The target was an EF-hand protein from Cyclophyllidea, an order of tapeworms. Its site was a largely helical surface, with hydrophobic patches bordered by acidic side chains, and the binder was a helical miniprotein of 89 residues.

Target sequence: MAMKQLLLEFDSNKDGVLTLAELRQMSRDLCIPYEEFLKWTRTPWGEELTALPLDTVLECIKVFVTRQMNTKGARDLFKLADVDQSGKLSLAEIKRLLEASDYDIDDEELCAIFRRVDANRDGELDDKEFLDLVRYLIENK

Starting binder: PKFVEKIKSILKKNLSDEDYEEFEKKYDKYFKDFEESDEKEFVQTLYLFVRYFLRRLIKKYNTKKLKKLLKIIQALINAKYVLLQIKYN

The two are predicted to dock like this:
């Protein structure tokens, strides 16, 4: 609902459809590459549409935002948690981060996951190992 | 919610009173009907709204301060989204 309200700023006649010009303006203003919309702007036989339904645009934007936030989110989380800028996170720092998010995991389970991703066994995770930890937590819970 | 208050506090400290008032008016417009049961959509919409709002200011003023502000706010929102995914997967 809220995302649709934002997109209505670009629908000048409020008819639930964005012209291709409005779509291009929205792409520039929201900083979404126009390429994200290209497959939706053509019929199966190659004709370019003159406009897209707002609900179609909304779906495209949700896919893009989800991909962007997933790609950058774990790295951004790592940087925020790495207060001393060491380039690594300890098990204790990761536990505090998860507790701050109301994520309930017991110490033995977290230690097992940490050990699985800590390839060099140094007791700390770099950004790549942290990304693997985050992926595991999302996919296996 | 505490997360939104944190975002607003940072924006209030770094924007002019006029620009912050515009942010808050548009925030209320877009998020007035938000239901708290859909926190992921809320955070995704906040991501887009903050990009939209701050990039307009960057076009107008083109300062390093605004570019840094955008990076900081985007990082906080991205991190919040990941924590929500871990919590609710």
């Amino acid at each position: 609902m809220a995302m649709k309200q934002l997109l209505l700023e670009f629908d000048s006649n409020k008819d639930g459809v964005l012209t291709l010009a409005e779509l291009r303006q929205m792409s520039r203003d929201l900083c979404i590459p126009y390429e994200e919309f290209l497959k939706w702007t053509r019929t199966p036989w190659g004709e370019e549409l003159t406009a897209l339904p707002l609900d179609t645009v909304l779906e495209c934007i949700k896919v893009f935002v989800t991909r962007q936030m997933n790609t950058k989110g774990a790295r951004d989380l790592f940087k925020l948690a790495d207060v001393d800028q060491s380039g690594k996170l300890s098990l204790a720092e990761i536990k505090r981060l998860l507790e701050a998010s109301d994520y309930d995991i017991d110490d033995e389970e977290l230690c097992a996951i940490f050990r699985r991703v800590d390839a060099n066994r140094d007791g700390e995770l770099d950004d790549k190992e942290f990304l693997d930890l985050v992926r595991y937590l999302i996919e296996n819970k | 919610p505490k997360f939104v208050e944190k975002i607003k506090s940072i924006l209030k400290k770094n924007l002019s009173d006029e620009d912050y008032e515009e942010f808050e008016k548009k925030y209320d417009k877009y998020f007035k009907d938000f239901e708290e049961s859909d926190e992921k959509e809320f955070v995704q919409t906040l991501y887009l709204f903050v990009r939209y709002f701050l990039r307009r200011l960057i076009k107008k003023y083109n300062t390093k301060k605004l570019k840094k502000l955008l990076k900081i706010i985007q990082a906080l929102i991205n991190a919040k989204y990941v924590l929500l995914q871990i919590k609710y997967n």

The binder's second and third helices lay against the target's N-terminal region, including Met3, Glu9 and Asp29. Its fourth helix ran past the target's Asp76 and Leu77 toward Tyr103. From here on, residues belong to the binder unless I assign them to the target.

Every structure and binding effect here was computed, not measured, and could be mistaken. Each mutant was built on, and compared with, the best design so far, which I call the parent.

## Mutant 1

With Glu41 to Trp and Ile86 to Asp, one would have expected weaker binding than the parent's. In the third helix, Trp41 traded a hydrogen bond to the backbone of target Met1 for packing against target Met3, Leu58 and Lys62. In the fourth, Ile86 had rested on target Leu98, Tyr103 and Leu137, whereas Asp found no steady partner. A charge probably suited that hydrophobic patch poorly.

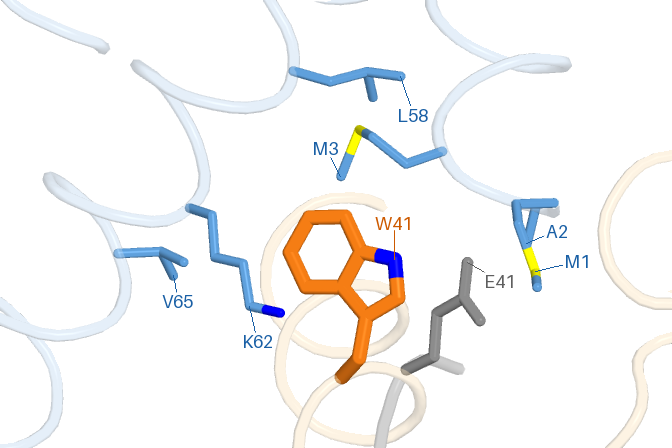
Glu41 to Trp near target Met1, Met3, Leu58 and Lys62, with the old side chain gray, the new one orange and the target's residues blue. Each close-up shows one of several predicted models, with close polar atoms joined by dashes; the text counts only contacts that most of the models share.

## Mutant 2

My guess from the model was that Lys29 to Arg and Asn78 to Lys weakened binding. Arg29, in the second helix, kept the salt bridge to target Glu9. Lys78 lay against target Met69, giving up Asn's hydrogen bond to target Asp76. That lost bond was the likelier cost, since the new positive charge did not pair with the acid.

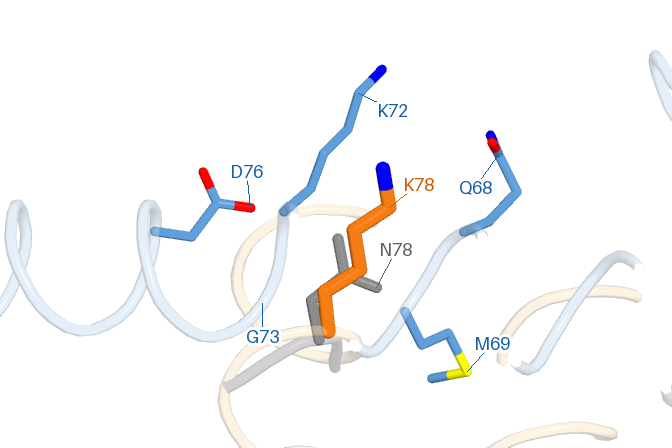
Asn78 to Lys beside target Met69 and Asp76.

## Mutant 3

Engineered into the parent, Arg51 to His and Tyr81 to Phe roughly preserved predicted binding. His51 leaned on target Cys31 but lost Arg's hydrogen bonds to the backbone of target Leu30 and Cys31. Phe81 still covered target Met69 and also reached target Thr66, so the Tyr hydroxyl seemed dispensable. The parent stayed.

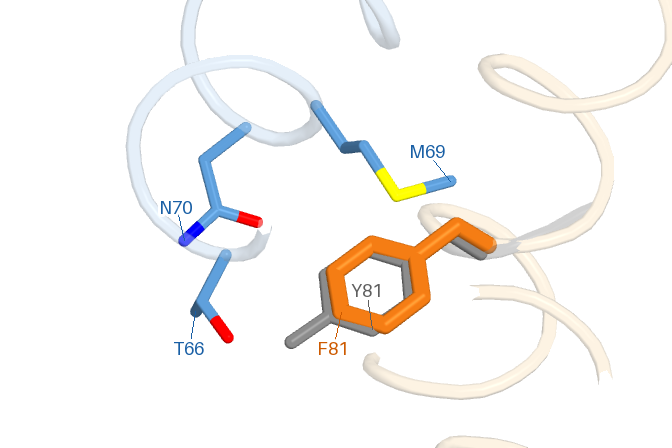
Tyr81 to Phe beside target Thr66 and Met69.

## Mutant 4

When the binder carried Lys59 to Arg and Ala79 to Val, its computed affinity held about steady. Arg59 formed a salt bridge with target Asp29, which Lys had only grazed. Val79 touched target Asp76 as well as Leu77, but Leu76 lost target Leu80 and Tyr47 lost target Val65. Gains and losses may have cancelled, and neither edit was kept.

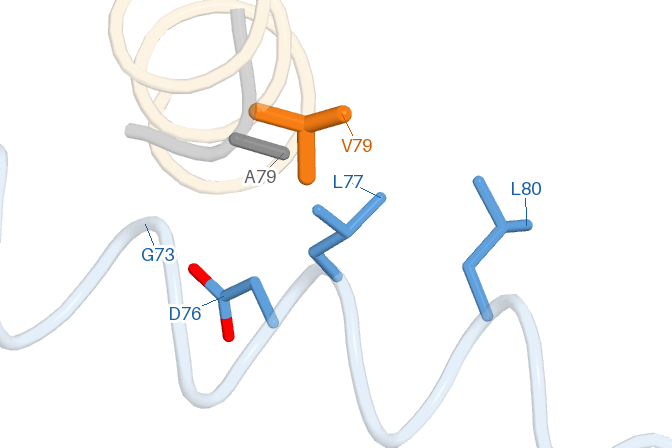
Ala79 to Val among target Asp76, Leu77 and Leu80.

## Mutant 5

Phe31 to Ile with Lys59 to Gln was likely neutral for binding, by prediction. Ile31 let go of target Ala2, but Phe34 made contact there, perhaps compensating. Gln59 only brushed target Arg28 and Asp29, and the salt bridge from Lys29 to target Glu9 disappeared. The parent again stayed.

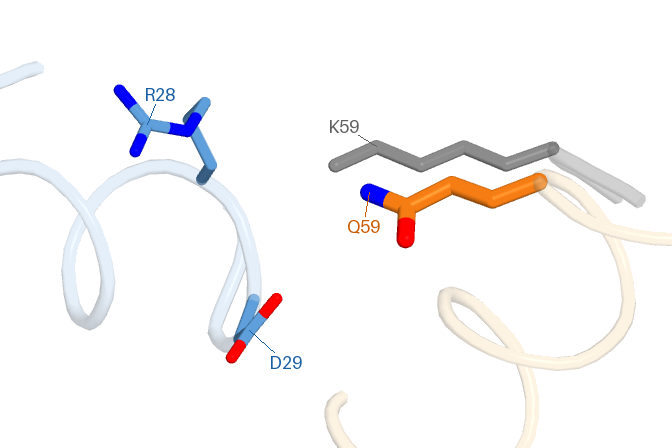
Lys59 to Gln near target Arg28 and Asp29.

## Mutant 6

One would have expected Leu83 to Lys and Tyr88 to Asn to bind more tightly than the parent. Lys83 kept Leu's contacts with target Leu77 and Ser101, as its long hydrocarbon stem allowed. In the tail, Tyr88 had had no steady partner. Asn88 packed against target Tyr103 and hydrogen-bonded to the backbone of target Asp102 and Asp104, while Gln85 and Lys87 gained bonds to target Lys141. A better anchored tail was a plausible explanation, and this mutant became the parent.

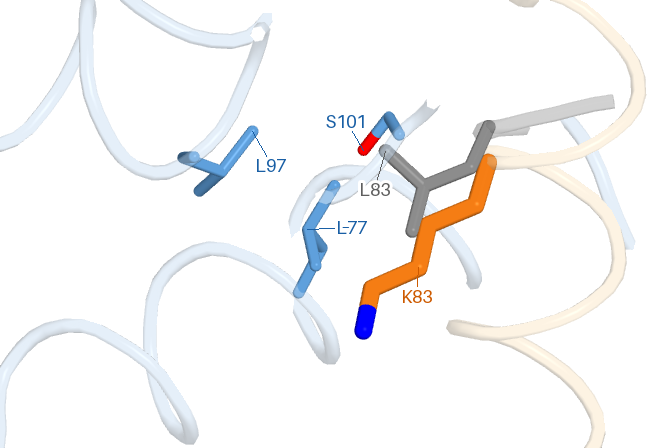
Leu83 to Lys near target Leu77, Leu97 and Ser101.

## Mutant 7

My reading of the prediction was that Thr45 to Val and Tyr47 to Met greatly weakened binding. No reliable complex emerged. In the parent's third helix, Thr45 had packed against target Ala2 and Met3 and hydrogen-bonded to the latter's backbone, while Tyr47 covered target Met69. Val had Thr's shape without its hydroxyl, and Met lacked Tyr's flat ring. Either could have mattered.

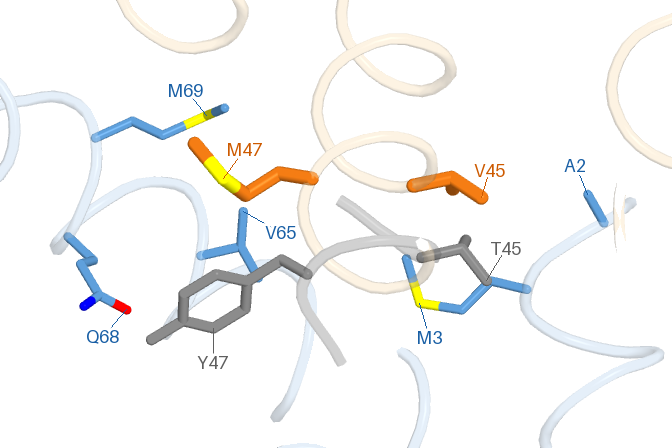
Thr45 to Val and Tyr47 to Met near target Ala2, Met3 and Met69.

## Mutant 8

Introduced together, Tyr30 to Leu and Leu84 to Arg sharply loosened modelled binding. The binder could not be placed with confidence. Tyr30 had lain along target Gln5, Leu6 and Glu9, hydrogen-bonding to the last. Leu84 had skimmed target Lys141, where Arg might have met repulsion, but this pair alone could not settle the blame.

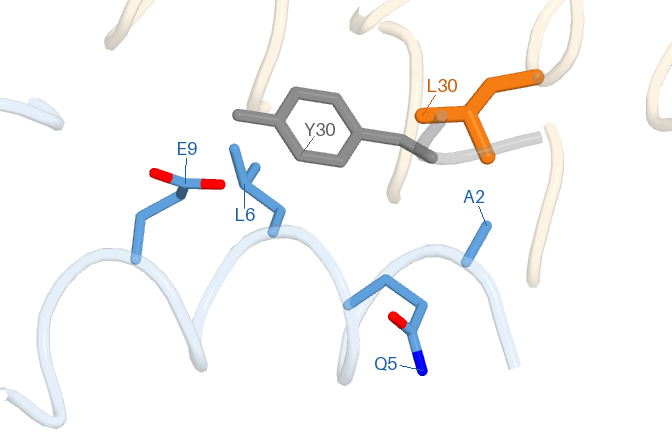
Tyr30 to Leu, laid onto the parent's pose, beside target Gln5, Leu6 and Glu9.

## Mutant 9

With Glu41 to Leu and Lys83 to Leu, predicted affinity fell. Leu41 left target Met1 and only grazed target Met3 and Lys62. Leu83 touched target Leu77 and Ser101 just as Lys had, so its contacts explained little. Elsewhere, hydrogen bonds from Thr45 to target Met3 and from Gln85 to target Lys141 vanished, which may have outweighed some added packing.

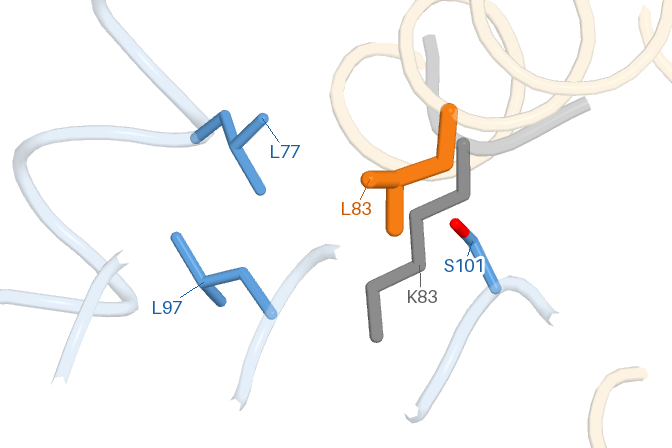
Lys83 to Leu near target Leu77 and Ser101.

## Mutant 10

Ile77 to Glu with Ile86 to Met was predicted to be highly detrimental to binding. Glu77 lost a faint contact with target Met69. Met86 left target Tyr103 and Val134 for target Leu98, and the whole binder shifted. Hydrophobicity alone may not have sufficed at position 86, although the new charge at 77 could also have disturbed the fit.

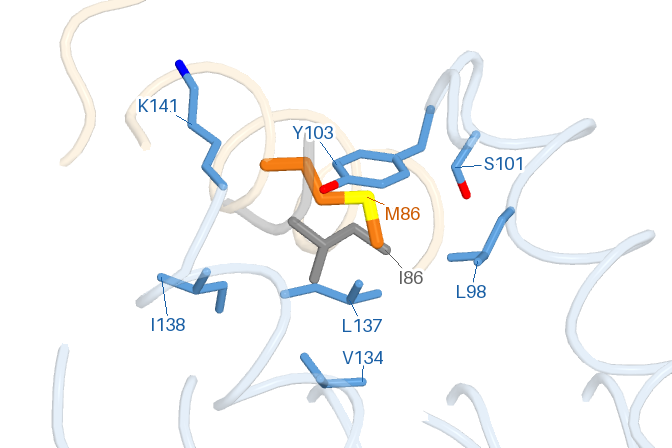
Ile86 to Met among target Leu98, Tyr103 and Val134.

## Mutant 11

From Lys29 to Ile, Tyr81 to Phe, Val82 to Tyr and Gln85 to Lys, one would have expected far weaker binding. There was no trustworthy pose. Phe81 had been tolerated earlier, and Ile29 could not pair with target Glu9. Val82 had sat against target Gly73, where a large ring might not have fitted. Lys85 replaced a hydrogen-bond partner of target Asn70 and Lys141.

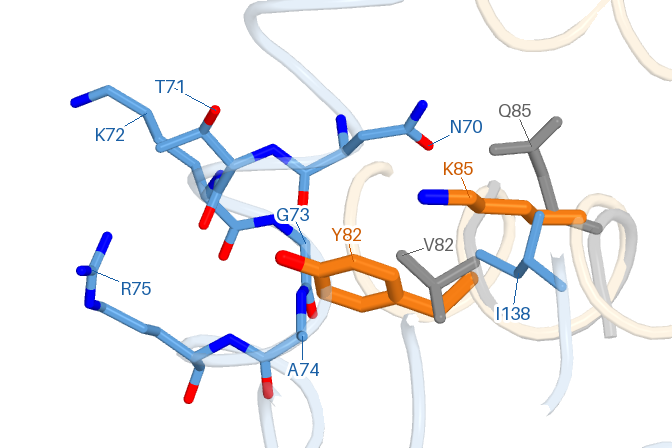
Val82 to Tyr and Gln85 to Lys, laid onto the parent's pose, near target Asn70, Gly73 and Ile138.

## Mutant 12

My guess from the model was that Gln44 to Tyr, Ala75 to Arg, Asn78 to Tyr and Asn89 to Lys severely weakened binding. Tyr44 kept the hydrogen bond to target Thr66 but lost packing on target Val65 and Met69. Arg75 formed a salt bridge with target Asp76, yet approached the like charge of target Lys79. Tyr78 abandoned target Asp76 for Met69, Lys72 and Gly73, and Lys89 gave up the bonds to target Asp102 and Asp104. Those lost polar contacts probably outweighed the new bridge.

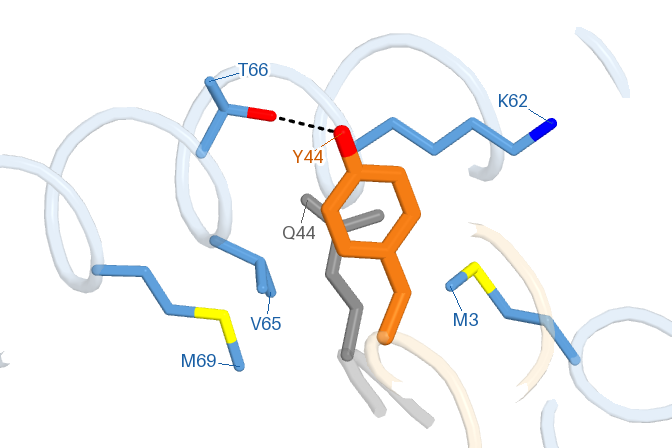
Gln44 to Tyr beside target Val65, Thr66 and Met69.

## Mutant 13

Built into the parent, Tyr52 to Glu, Ile77 to Val, Val82 to Leu and Ile86 to Ser greatly loosened computed binding. Glu52 lost target Phe10 and put an acid beside target Asp29. Val77 remained marginal, while Leu82 exchanged its seat on target Gly73 for glancing contacts. Ser86 moved from target Tyr103 and Val134 to Ile138 and Lys141. I suspected the loss of hydrophobic anchors at 52 and 86.

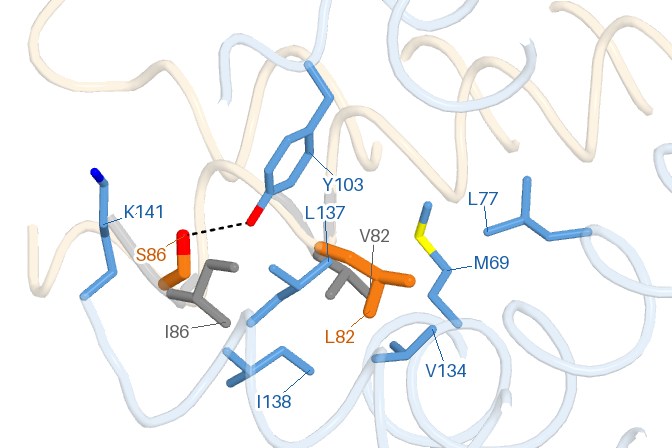
Ile86 to Ser and Val82 to Leu near target Leu77, Tyr103, Val134 and Ile138, with the old binder laid onto the new pose.

## Mutant 14

When the binder carried Ala79 to Gln and Ile86 to Tyr, its predicted affinity dropped steeply. Gln79 lost Ala's contact with target Leu77. Tyr86 kept target Tyr103 but exchanged target Val134 for Leu137, and Ala75 came away from target Asp76. The larger side chains may have kept the fourth helix from seating closely.

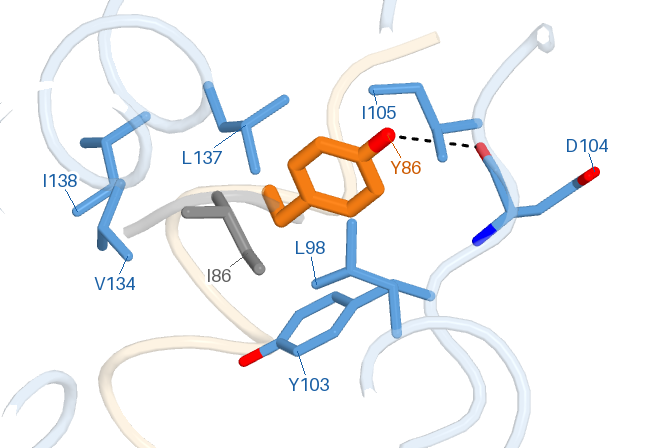
Ile86 to Tyr among target Tyr103, Val134 and Leu137.

## Mutant 15

Tyr30 to Leu with Arg51 to Asn was likely beneficial for binding, according to the model. Leu30 gave up the hydrogen bond to target Glu9 and packed against target Ala2, Gln5 and Leu6. The shorter Asn51 kept a bond to the backbone of target Leu30 and packed against that residue and Cys31. Leu48 gained target Leu30 and Ile61, suggesting a snugger third helix. This became the parent, and in hindsight it cast suspicion on Arg84 in mutant 8.

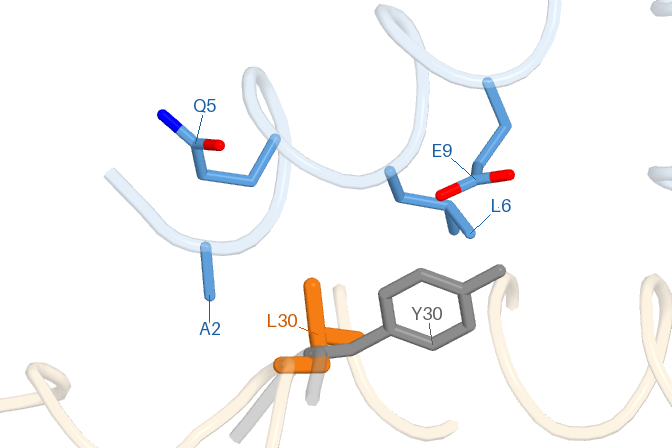
Tyr30 to Leu beside target Ala2, Gln5, Leu6 and Glu9.

## Mutant 16

One would have expected Leu70 to Pro, Ile86 to Leu, Lys87 to Glu and Asn89 to Asp to bind much more weakly. Pro70 lost a light touch on target Cys31 and risked kinking the fourth helix. Leu86 kept target Tyr103 but swapped target Val134 for Leu137 and Ile138. Glu87 lost Lys's contacts with target Asp102 and Lys141, and Asp89 found no partner either. The target's acidic loop may have repelled both.

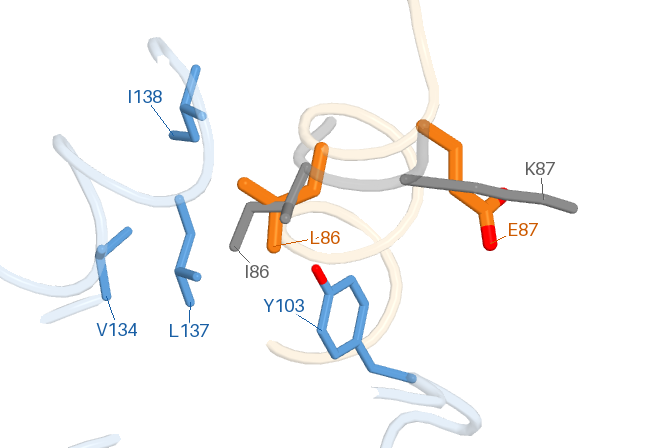
Ile86 to Leu and Lys87 to Glu near target Tyr103, Val134, Leu137 and Ile138, with the old binder laid onto the new pose.

## Mutant 17

I took the prediction to mean that Leu30 to Tyr, Lys40 to Ile, Arg55 to Lys and Lys59 to Arg weakened binding. Tyr30 regained its bond to target Glu9 but left target Ala2. Ile40 removed a like charge near target Lys141, and Arg59 retained the salt bridge Lys had by now made with target Asp29. Lys55 lost Arg's hydrogen bond to the backbone of target Arg28. The changes at 30 and 55 seemed the likeliest costs.

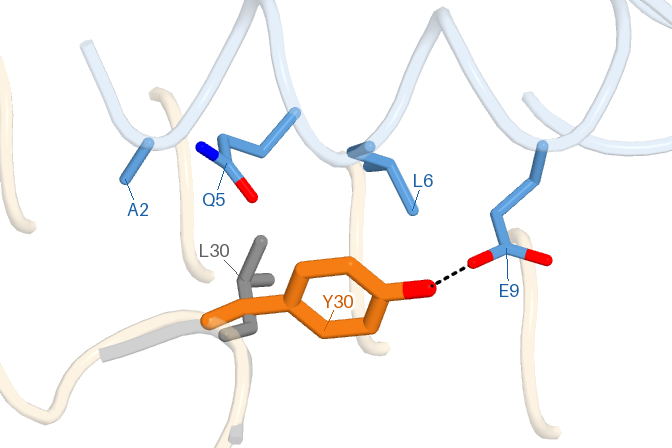
Leu30 to Tyr beside target Ala2, Gln5, Leu6 and Glu9.

## Mutant 18

Engineered into the parent, Leu48 to Val, Lys59 to Leu, Leu76 to Phe and Ile86 to Leu drastically loosened predicted binding. No dependable complex formed. Leu48 had nestled among target Met3, Leu30, Ile61 and Val65, a cluster the shorter Val might have underfilled. Leu59 could not pair with target Asp29, and the other edits reshaped side chains facing target Leu80 and Tyr103. No single cause could be isolated.

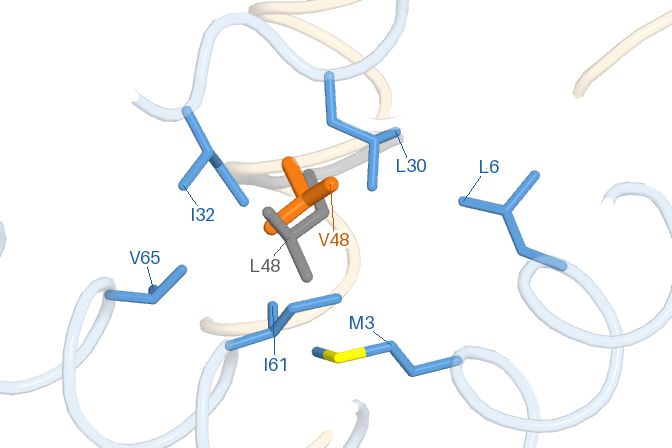
Leu48 to Val among target Met3, Leu30, Ile61 and Val65.

## Mutant 19

With Lys26 to Arg, Glu41 to Leu, Lys59 to Arg and Val82 to Ile, computed affinity rose. Position 26 had no steady target contact before or after, and 41 remained peripheral. Arg59 kept the salt bridge to target Asp29. Ile82 stayed on target Gly73 and traded target Leu77 for Ala74, perhaps fitting that shallow surface better. These small changes did not clearly explain the gain, but all four edits were carried forward.

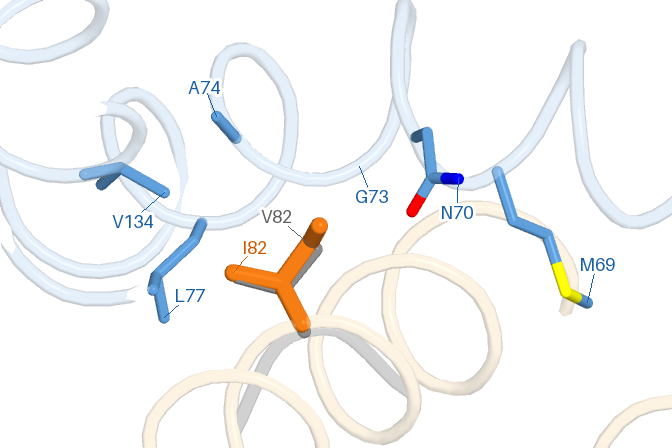
Val82 to Ile near target Gly73, Ala74 and Leu77.

## What the target favored

The best design was mutant 19, which also carried the edits of mutants 6 and 15. It had a confidently modelled interface and was predicted to bind far better than the starting binder.

Final binder: PKFVEKIKSILKKNLSDEDYEEFEKRYDKLFKDFEESDEKLFVQTLYLFVNYFLRRLIRKYNTKKLKKLLKIIQALINAKYIKLQIKNN

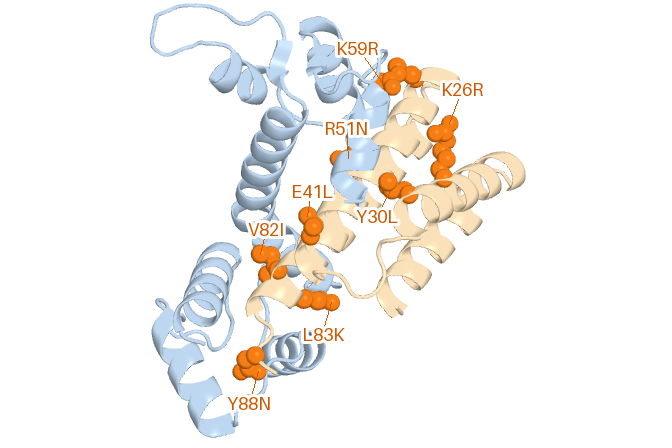
The whole final complex, with the target pale blue, the binder pale orange and side chains that differ from the start as orange spheres.

Because edits always came in groups, the lessons were inferences. Along the third helix, the predictions favored a hydrophobic center, with Leu48 against target Met3, Leu30, Ile61 and Val65, and Tyr52 against target Leu6 and Phe10. Around it they favored hydrogen-bonding side chains at Gln44, Tyr47 and Asn51, Thr45 against target Ala2 and Met3, and arginines at 55, 56 and 59 near target Asp29. Leu30 on the second helix added packing on target Ala2.

Along the fourth helix, they favored small side chains at 75 and 79, Asn78 bonding to target Asp76, and a ring at 81 over target Met69. They also favored branched Val or Ile at 82, Gln85 bonding to target Asn70, and Ile86 against target Tyr103 and Val134. Lys83, Lys87, Asn88 and Asn89 suited the stretch from target Ser101 to Asp104.

The predictions argued against acids facing the target's aspartates, bulky rings at 82, shrinking Leu48 and replacing Asn78. Above all, they favored keeping Ile86, since every mutant that changed it was predicted to bind more weakly.